Target, the transcription antitermination protein RfaH from Gammaproteobacteria: MSTGQASWYLIHAKPRQEALADENLRRQGYETYLPLIRVWRRRQGRNVEVIEPMFPRYLFIRLTESVDDFGPIRSTYGVSNLVRFGQDPARVPDDLIAAIRAHEDEQGIHPHPEPQLKRGDRVRLLAGPMAGYEAIFQARSGQERVLLLIEIAGKLARMKVSAHHIERA

Starting binder, a nanobody of 113 residues: DVQLVESGGGLVQPGGSLRLSCAASESIANIYILAWYRQGPGEQRELVAVIFGLGYTIYADSVKGRFTISRDNAKNMVYLLMSNLRPEDTAVYYCNRLFEGPWGQGTQVTVSS

Backbone model:
């Protein structure tokens, strides 16, 4: 039995109730961590930026097995269960939590994942007059735009579009 | 909605090894927590191994040291390498994100004495 040493554990939240679970666990005095991430979501043909749980349906809780009462966790509003291997709570490595935190911005939120695109990758346009067309990724042009090679009427043309308006095909 | 299809199960003698595969229908690069579960005859489905983004892993005590979960984001694959198999490892094995359903058909592993 490890005495006096806290560990991180994994909470399974009810769908779309991660923030509620986090808030309610904190109100009960537990230390929690709900990592959030900026993502692009498609709405009405456009990409909009939203902030979501980095791990949908999961958040982390810091507990000391010999000190903390694990009983109230399951009955907390927004919580489905404490994740277990059989009867044992699933311990999360401390260095994973540290690695996640290290990528947060000044607002404590993870930035968008950057696309891992290389010259020659096929992409599909998500917005604009060429929405639905496929093109070939050439390069990034600054932080917000990408250069594409697209075939129009049998000829190849270069165009710059928002990086947020393409996806890997 | 990412579909995950399990394969690689089979009949093996105690002490043997198998590698299970889980093929995703779409990129798994943005799915940070993936897991293998198993369900033995007449038993409830249980969590066996978890792999986080960045490569961190955790395991049920009953398989720790014998099973290794891994992921290959470039191939959209999750693996479970099982070694030193025991009769009590006999189960249908499922790959999924860490939440219930929908479940695939799974892949049967049978360890016969």
């Amino acid at each position: 039995m490890s005495t006096g040493q806290a560990s991180w554990y994994l909470i399974h939240a009810k769908p779309r109730q991660e923030a509620l679970a986090d808030e309610n666990l904190r109100r009960q005095g537990y230390e929690t961590y709900l990592p959030l991430i900026r993502v692009w979501r498609r709405r009405q043909g456009r990409n909009v930026e939203v902030i979501e749980p980095m791990f949908p349906r999961y958040l982390f809780i810091r507990l000391t097995e010999s000190v903390d009462d694990f009983g109230p966790i399951r009955s907390t509003y927004g919580v489905s269960n404490l994740v277990r291997f059989g009867q044992d709570p699933a311990r999360v490595p401390d260095d994973l939590i540290a690695a996640i935190r290290a990528h947060e911005d000044e607002q404590g939120i993870h930035p968008h994942p950057e696309p891992q695109l290389k010259r020659g990758d096929r992409v599909r346009l998500l917005a604009g007059p060429m929405a639905g067309y496929e093109a070939i990724f050439q390069a990034r042009s600054g932080q917000e735009r990408v250069l594409l090679l697209i075939e129009i009427a049998g000829k190849l043309a270069r165009m710059k579009v928002s990086a947020h308006h393409i996806e890997r095909a | 909605d990412v579909q995950l299809v399990e394969s690689g199960g089979g009949l093996v003698q105690p002490g043997g090894s198998l590698r299970l595969s889980c093929a995703a229908s779409e990129s798994i690069a943005n799915i940070y927590i993936l897991a293998w579960y198993r369900q033995g005859p007449g038993e409830q489905r249980e969590l066996v191994a978890v792999i986080f983004g960045l490569g961190y892993t955790i395991y049920a005590d009953s398989v720790k040291g014998r099973f290794t979960i891994s992921r290959d984001n470039a191939k959209n694959m999750v693996y479970l390498l099982m070694s030193n198999l025991r009769p009590e490892d006999t189960a249908v094995y499922y790959c999924n994100r860490l939440f219930e359903g929908p479940w695939g058909q799974g892949t049967q592993v049978t360890v016969s004495s």

The target site is largely hydrophobic. It spans strand residues L10, H12, Y58 and F60, helix residues D95, L96, A99 and I100, and loops including M54 to R57, V83 to F85 and A90 to P93. Numbering is sequential along each chain, without an antibody scheme.

All structures and binding outcomes here are computed estimates, and none has been measured. Each mutant is made from the incumbent, the best design so far, and compared with it.

## Position 59

What does Y59->V do in the binder's CDR2? Predicted affinity is lower. The tyrosine only grazes target F85, and the mutant cannot be placed reliably. So faint a contact hardly explains the loss; the ring may support the nanobody's own structure.

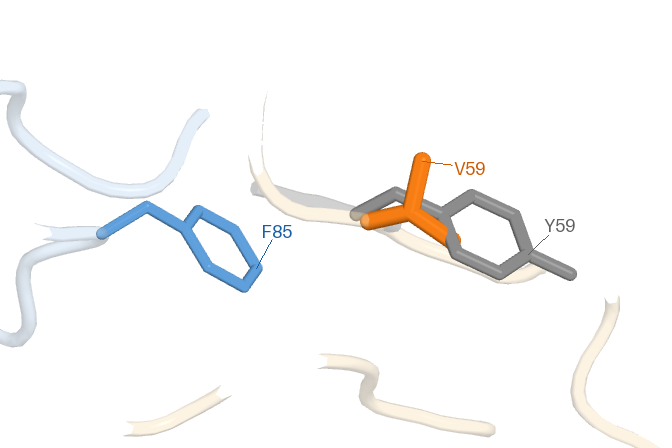
Y59->V overlaid on the incumbent's pose near F85, with the old side chain gray, the new one orange and target residues blue. Here and below, any dashes link polar atoms that lie close in one sampled model; the text counts only contacts that most of the models share.

## Position 30

How does N30->K fare in CDR1? It is expected to hurt. The asparagine brushes target P113, and with lysine the binding mode becomes uncertain. Added positive charge could be responsible, but the contacts give no clear reason.

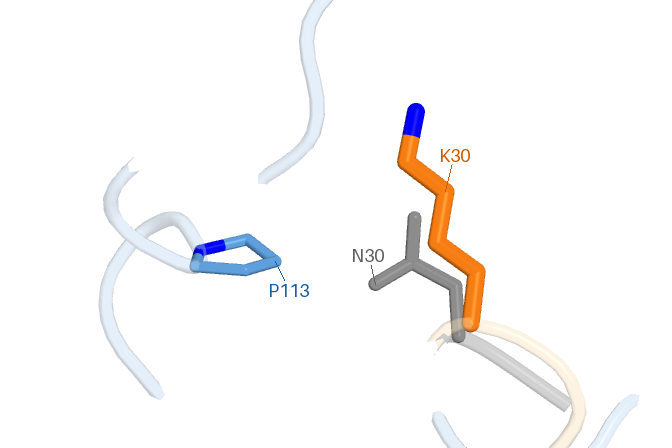
N30->K overlaid on the incumbent's pose, with target P113.

## Position 56

What follows from Y56->K in CDR2? Predicted binding is reduced. The tyrosine lies against target D95 and L96, while the mutant has no dependable pose. Lysine might seem suited to D95, but probably covers L96 poorly.

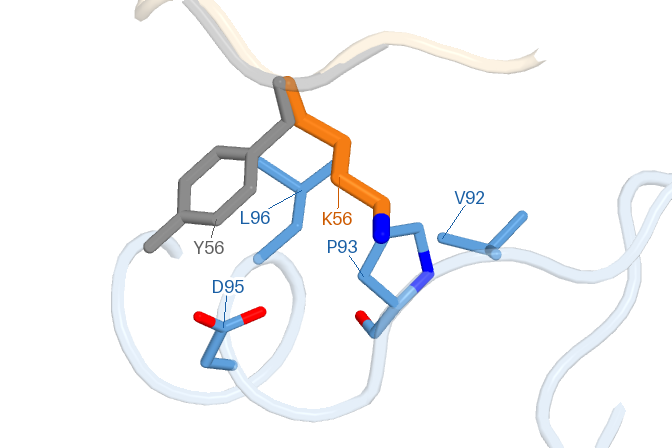
Y56->K overlaid on the incumbent's pose, with target V92, P93, D95 and L96.

## Position 56 again

And Y56->M? It is predicted to be tolerated. Methionine keeps target L96, trading D95 for F55 and I100. Elsewhere, binder Y32 reaches target P56 and binder F52 reaches L10. Binder F99 loses a backbone hydrogen bond to target Y58, and binder D61 is no longer near the like-charged target D88. These shifts seem to balance, and the incumbent keeps its tyrosine.

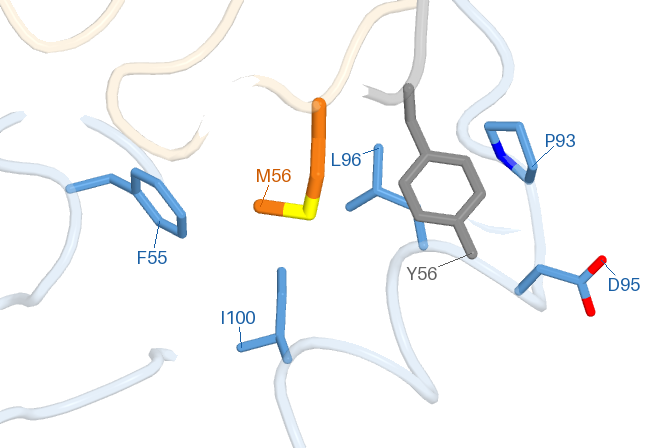
Y56->M with target F55, P93, D95, L96 and I100.

## Position 57

Does T57->V in CDR2 matter? It is predicted to be damaging. The threonine has no lasting target contact, yet the mutant lacks a reliable pose. Contacts do not explain this, though the hydroxyl might help shape the loop.

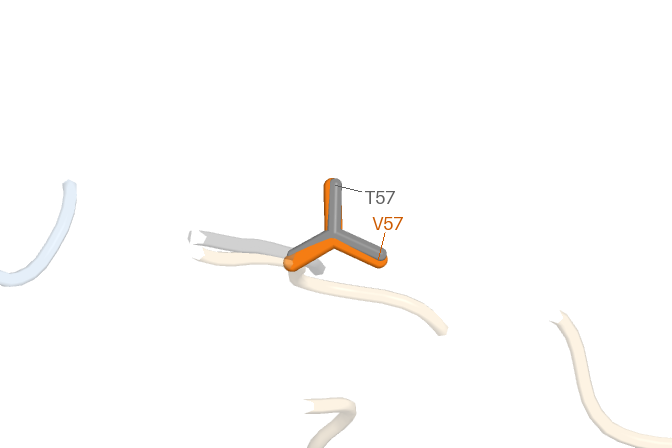
T57->V overlaid on the incumbent's pose, with no target residue close enough to draw.

## Position 52

What happens with F52->V in CDR2? Predicted affinity is lower. The phenylalanine nestles against target F60 and L96, and the mutant's placement is uncertain. Valine is also hydrophobic, but probably too short to fill this space.

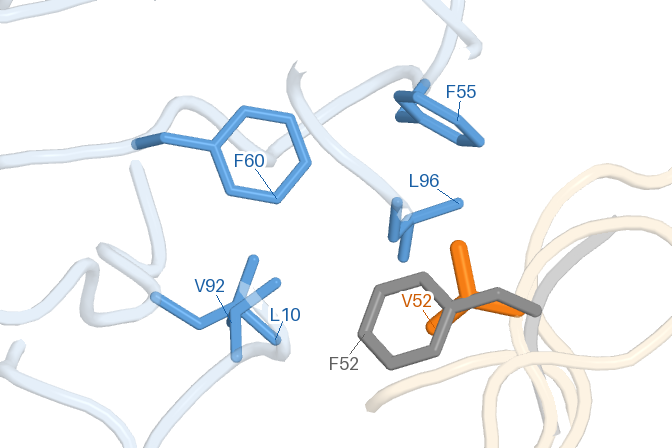
F52->V overlaid on the incumbent's pose, with target L10, F55, F60, V92 and L96.

## Back to position 56

How does Y56->R compare? This substitution is expected to hurt. No convincing pose emerges to replace tyrosine's contacts with target D95 and L96. As with lysine, a nearby acid seems insufficient reason to put a charge beside a hydrophobic surface.

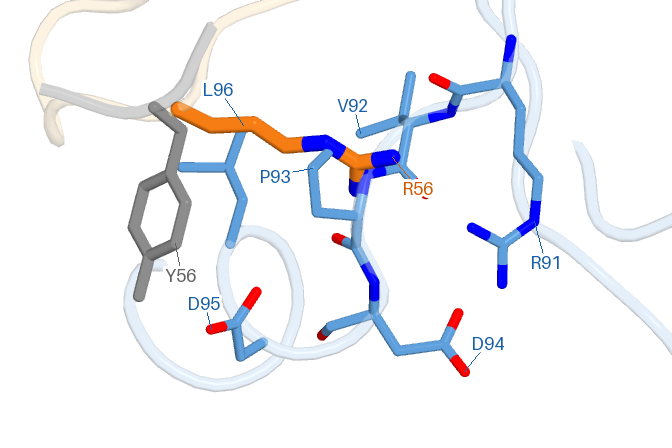
Y56->R overlaid on the incumbent's pose, with target R91 through L96.

## Position 30 again

What about N30->Q? Predicted binding is essentially unchanged, and the incumbent stays. The faint touch on target P113 disappears, so it seems dispensable. A neutral amide is accepted here where lysine is not.

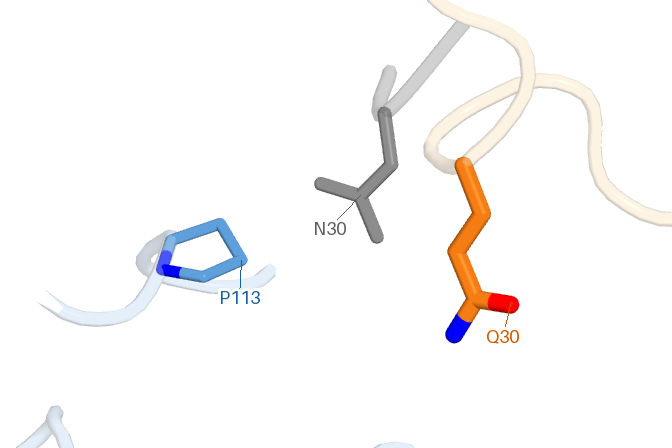
N30->Q with target P113.

## Position 54

What is the effect of L54->V in CDR2? Predicted binding is reduced. Leucine rests on target A99, and the mutant finds no trustworthy pose. The shorter valine may fail to reach the helix, or its branching may disturb the loop.

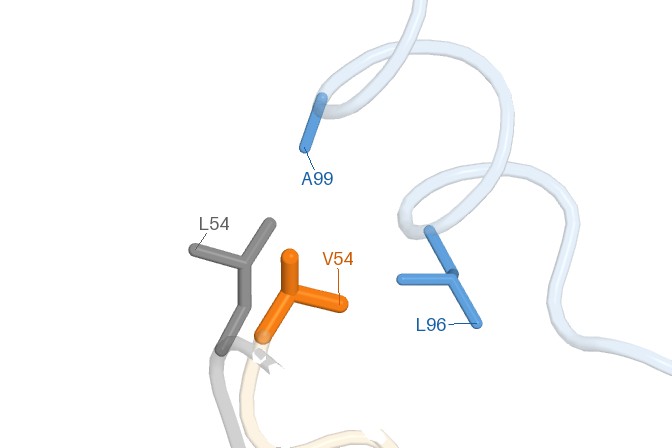
L54->V overlaid on the incumbent's pose, with target L96 and A99.

## Position 32

Where does Y32->Q in CDR1 lead? Predicted affinity is higher, and this mutant becomes the incumbent. Tyrosine touches target M54 and F55; glutamine keeps only F55. Meanwhile, binder Y56 gains a hydrogen bond to the backbone of target D95, and binder F99 loses its backbone bond to Y58. The slimmer side chain may let the nanobody settle differently.

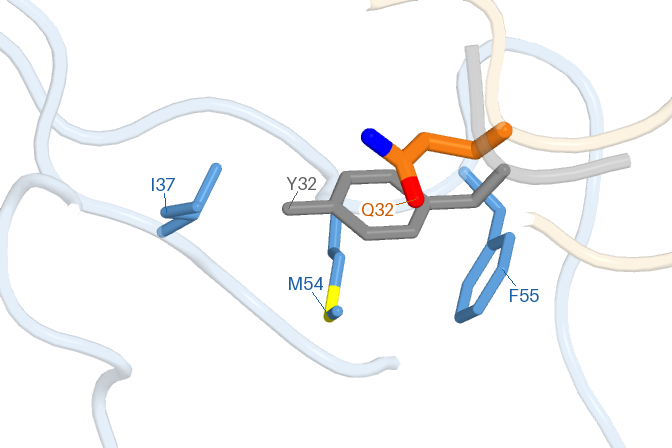
Y32->Q with target I37, M54 and F55.

## Position 33

What does its neighbor's substitution, I33->R, do? Predicted affinity is far lower. Isoleucine sits against the rings of target F55 and Y58, and the mutant cannot be positioned with confidence. Arginine probably forces a long, charged group into a snug nonpolar space.

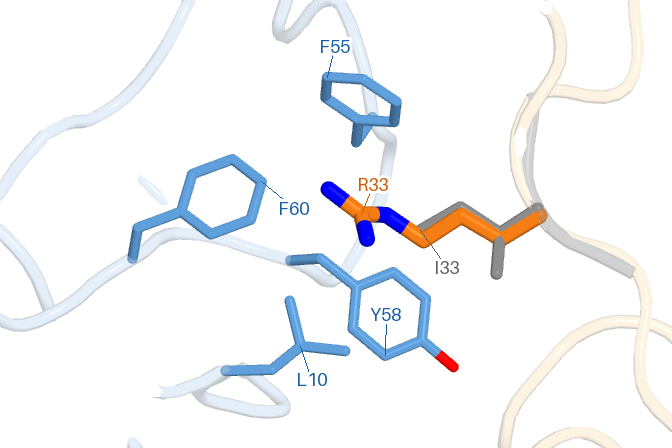
I33->R overlaid on the incumbent's pose, with target L10, F55, Y58 and F60.

## Position 99

How does F99->D fare in CDR3? Predicted binding is greatly improved, giving a new incumbent that also carries Q32. Phenylalanine leans on target H12 and V83, whereas aspartate only skims H12, R57 and Y58. These light contacts do not account for the gain. Negative charge near R57 may help, as may shedding an awkward ring.

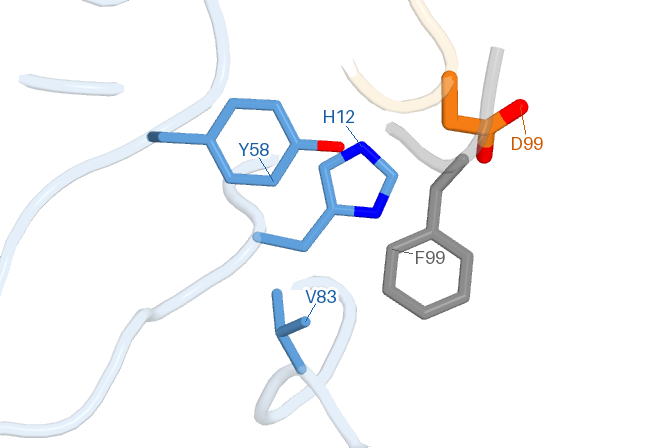
F99->D with target H12, Y58 and V83.

## Position 52 again

What comes of F52->R? It is predicted to be severely damaging. In this incumbent the ring meets target F55, F60 and L96, and arginine yields no credible pose. Together with the valine mutant, this suggests a need for both bulk and hydrophobicity.

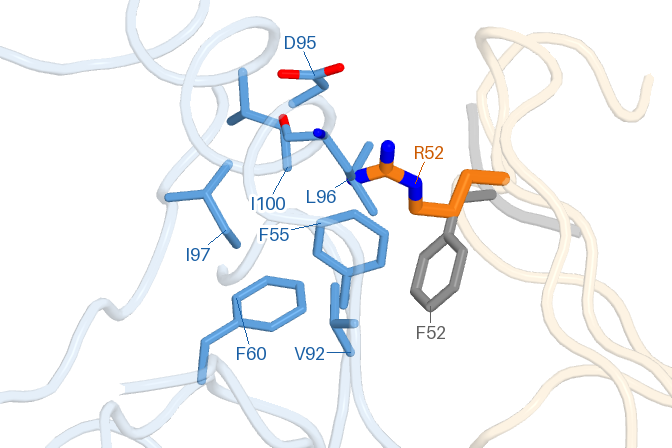
F52->R overlaid on the incumbent's pose, with target F55, F60, V92, L96 and I100 among the residues drawn.

## Position 98

What does L98->Y do in CDR3? It is predicted to be advantageous and joins Q32 and D99 in the incumbent. Leucine touches target Y58 and makes a backbone hydrogen bond with it. Tyrosine lacks that bond but spreads across H12, R57 and Y58. Binder I33 also gains target L10, while binder F52 and I58 gain V92. The broad ring seems to suit this partly polar surface and may tighten the wider fit.

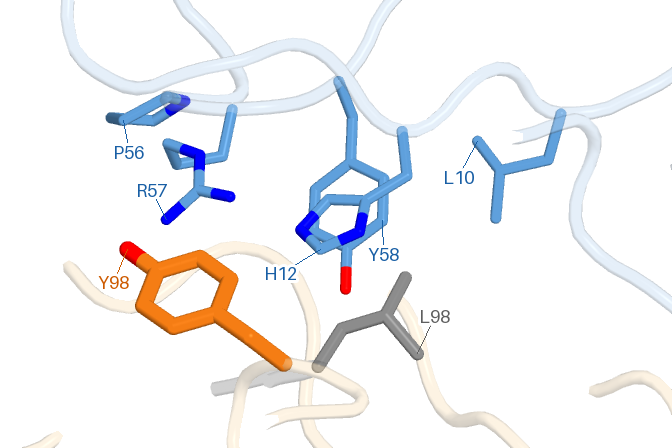
L98->Y with target L10, H12, P56, R57 and Y58.

## Another look at position 56

What is the result of Y56->D? Predicted binding is sharply reduced. Tyrosine now covers target D95, L96 and A99 and hydrogen bonds to the D95 backbone; the mutant's pose is unreliable. Aspartate probably leaves the helix uncovered while repelling D95.

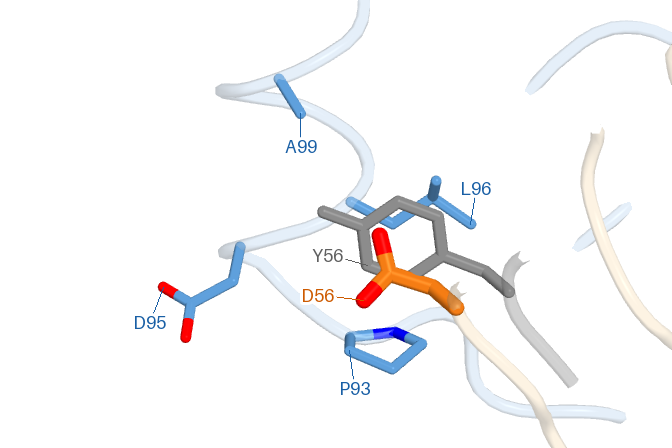
Y56->D with target P93, D95, L96 and A99.

## Position 58

How does I58->F fare in the binder's CDR2? It is expected to hurt badly. Isoleucine fits among target F85, V92 and P93, and no secure pose is found for the mutant. A rigid ring is probably too large for this space.

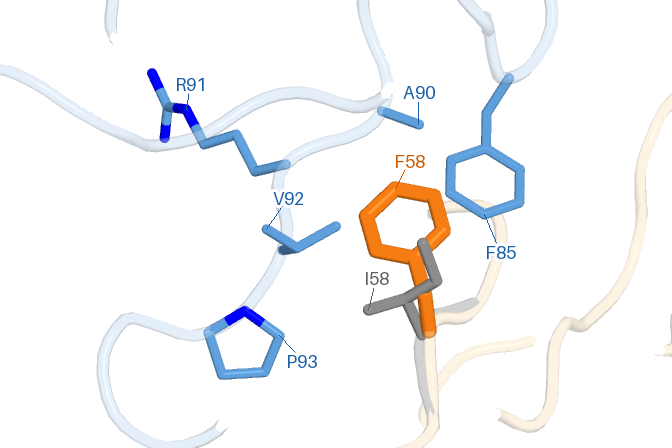
I58->F overlaid on the incumbent's pose, with target F85 and A90 through P93.

## Position 97

What does R97->N do in CDR3? Predicted affinity is much lower. Arginine makes a backbone hydrogen bond with target Y58, while asparagine has no persistent contact. Binder I33 also loses target L10, and binder F52 loses V92. Arginine may hold CDR3 in a shape that seats the rest of the interface.

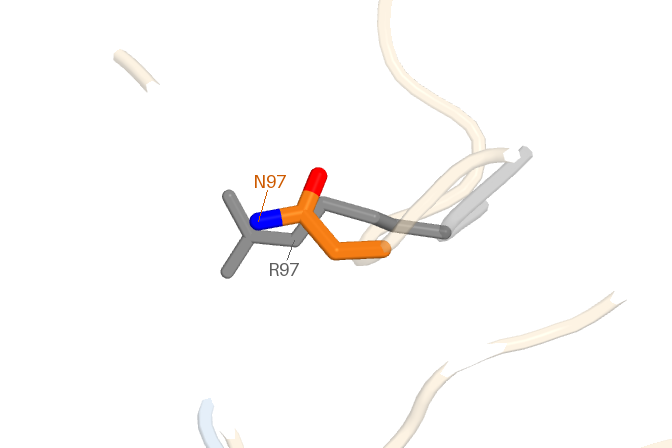
R97->N, with no target residue close enough to draw.

## What this target favors

The best design combines Y32->Q, F99->D and L98->Y. Its modelled interface is confident, and its predicted binding is far better than the starting nanobody's.

Final sequence: DVQLVESGGGLVQPGGSLRLSCAASESIANIQILAWYRQGPGEQRELVAVIFGLGYTIYADSVKGRFTISRDNAKNMVYLLMSNLRPEDTAVYYCNRYDEGPWGQGTQVTVSS

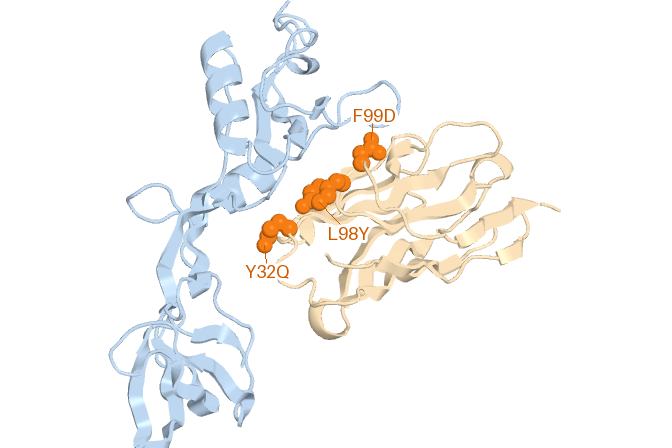
The final complex, with the target pale blue, the binder pale orange and side chains that differ from the start as orange spheres.

The predictions favor a closely fitted hydrophobic center. Binder F52 supplies a large ring against target L10, F55, F60, V92 and L96. Branched nonpolar side chains surround it: I33 against target L10, F55 and Y58, L54 against the helix, and I58 among F85, V92 and P93. Position 56 favors a sizable uncharged residue over target L96, with methionine comparable to tyrosine in the starting design.

More polar residues suit the edges. Glutamine is favored over tyrosine at binder position 32, and CDR3 does best with R97, Y98 and D99 near target H12, R57 and Y58. Binder E100 forms a salt bridge with target R57, and framework L47 and A60 touch F85, but their contributions are untested.

The predictions argue against arginine at binder positions 33 and 52, either charge at 56, shrinking 52 or 54, and enlarging 58. They also favor keeping T57 and Y59 and avoiding lysine at 30, so a residue with little target contact is not automatically free to change.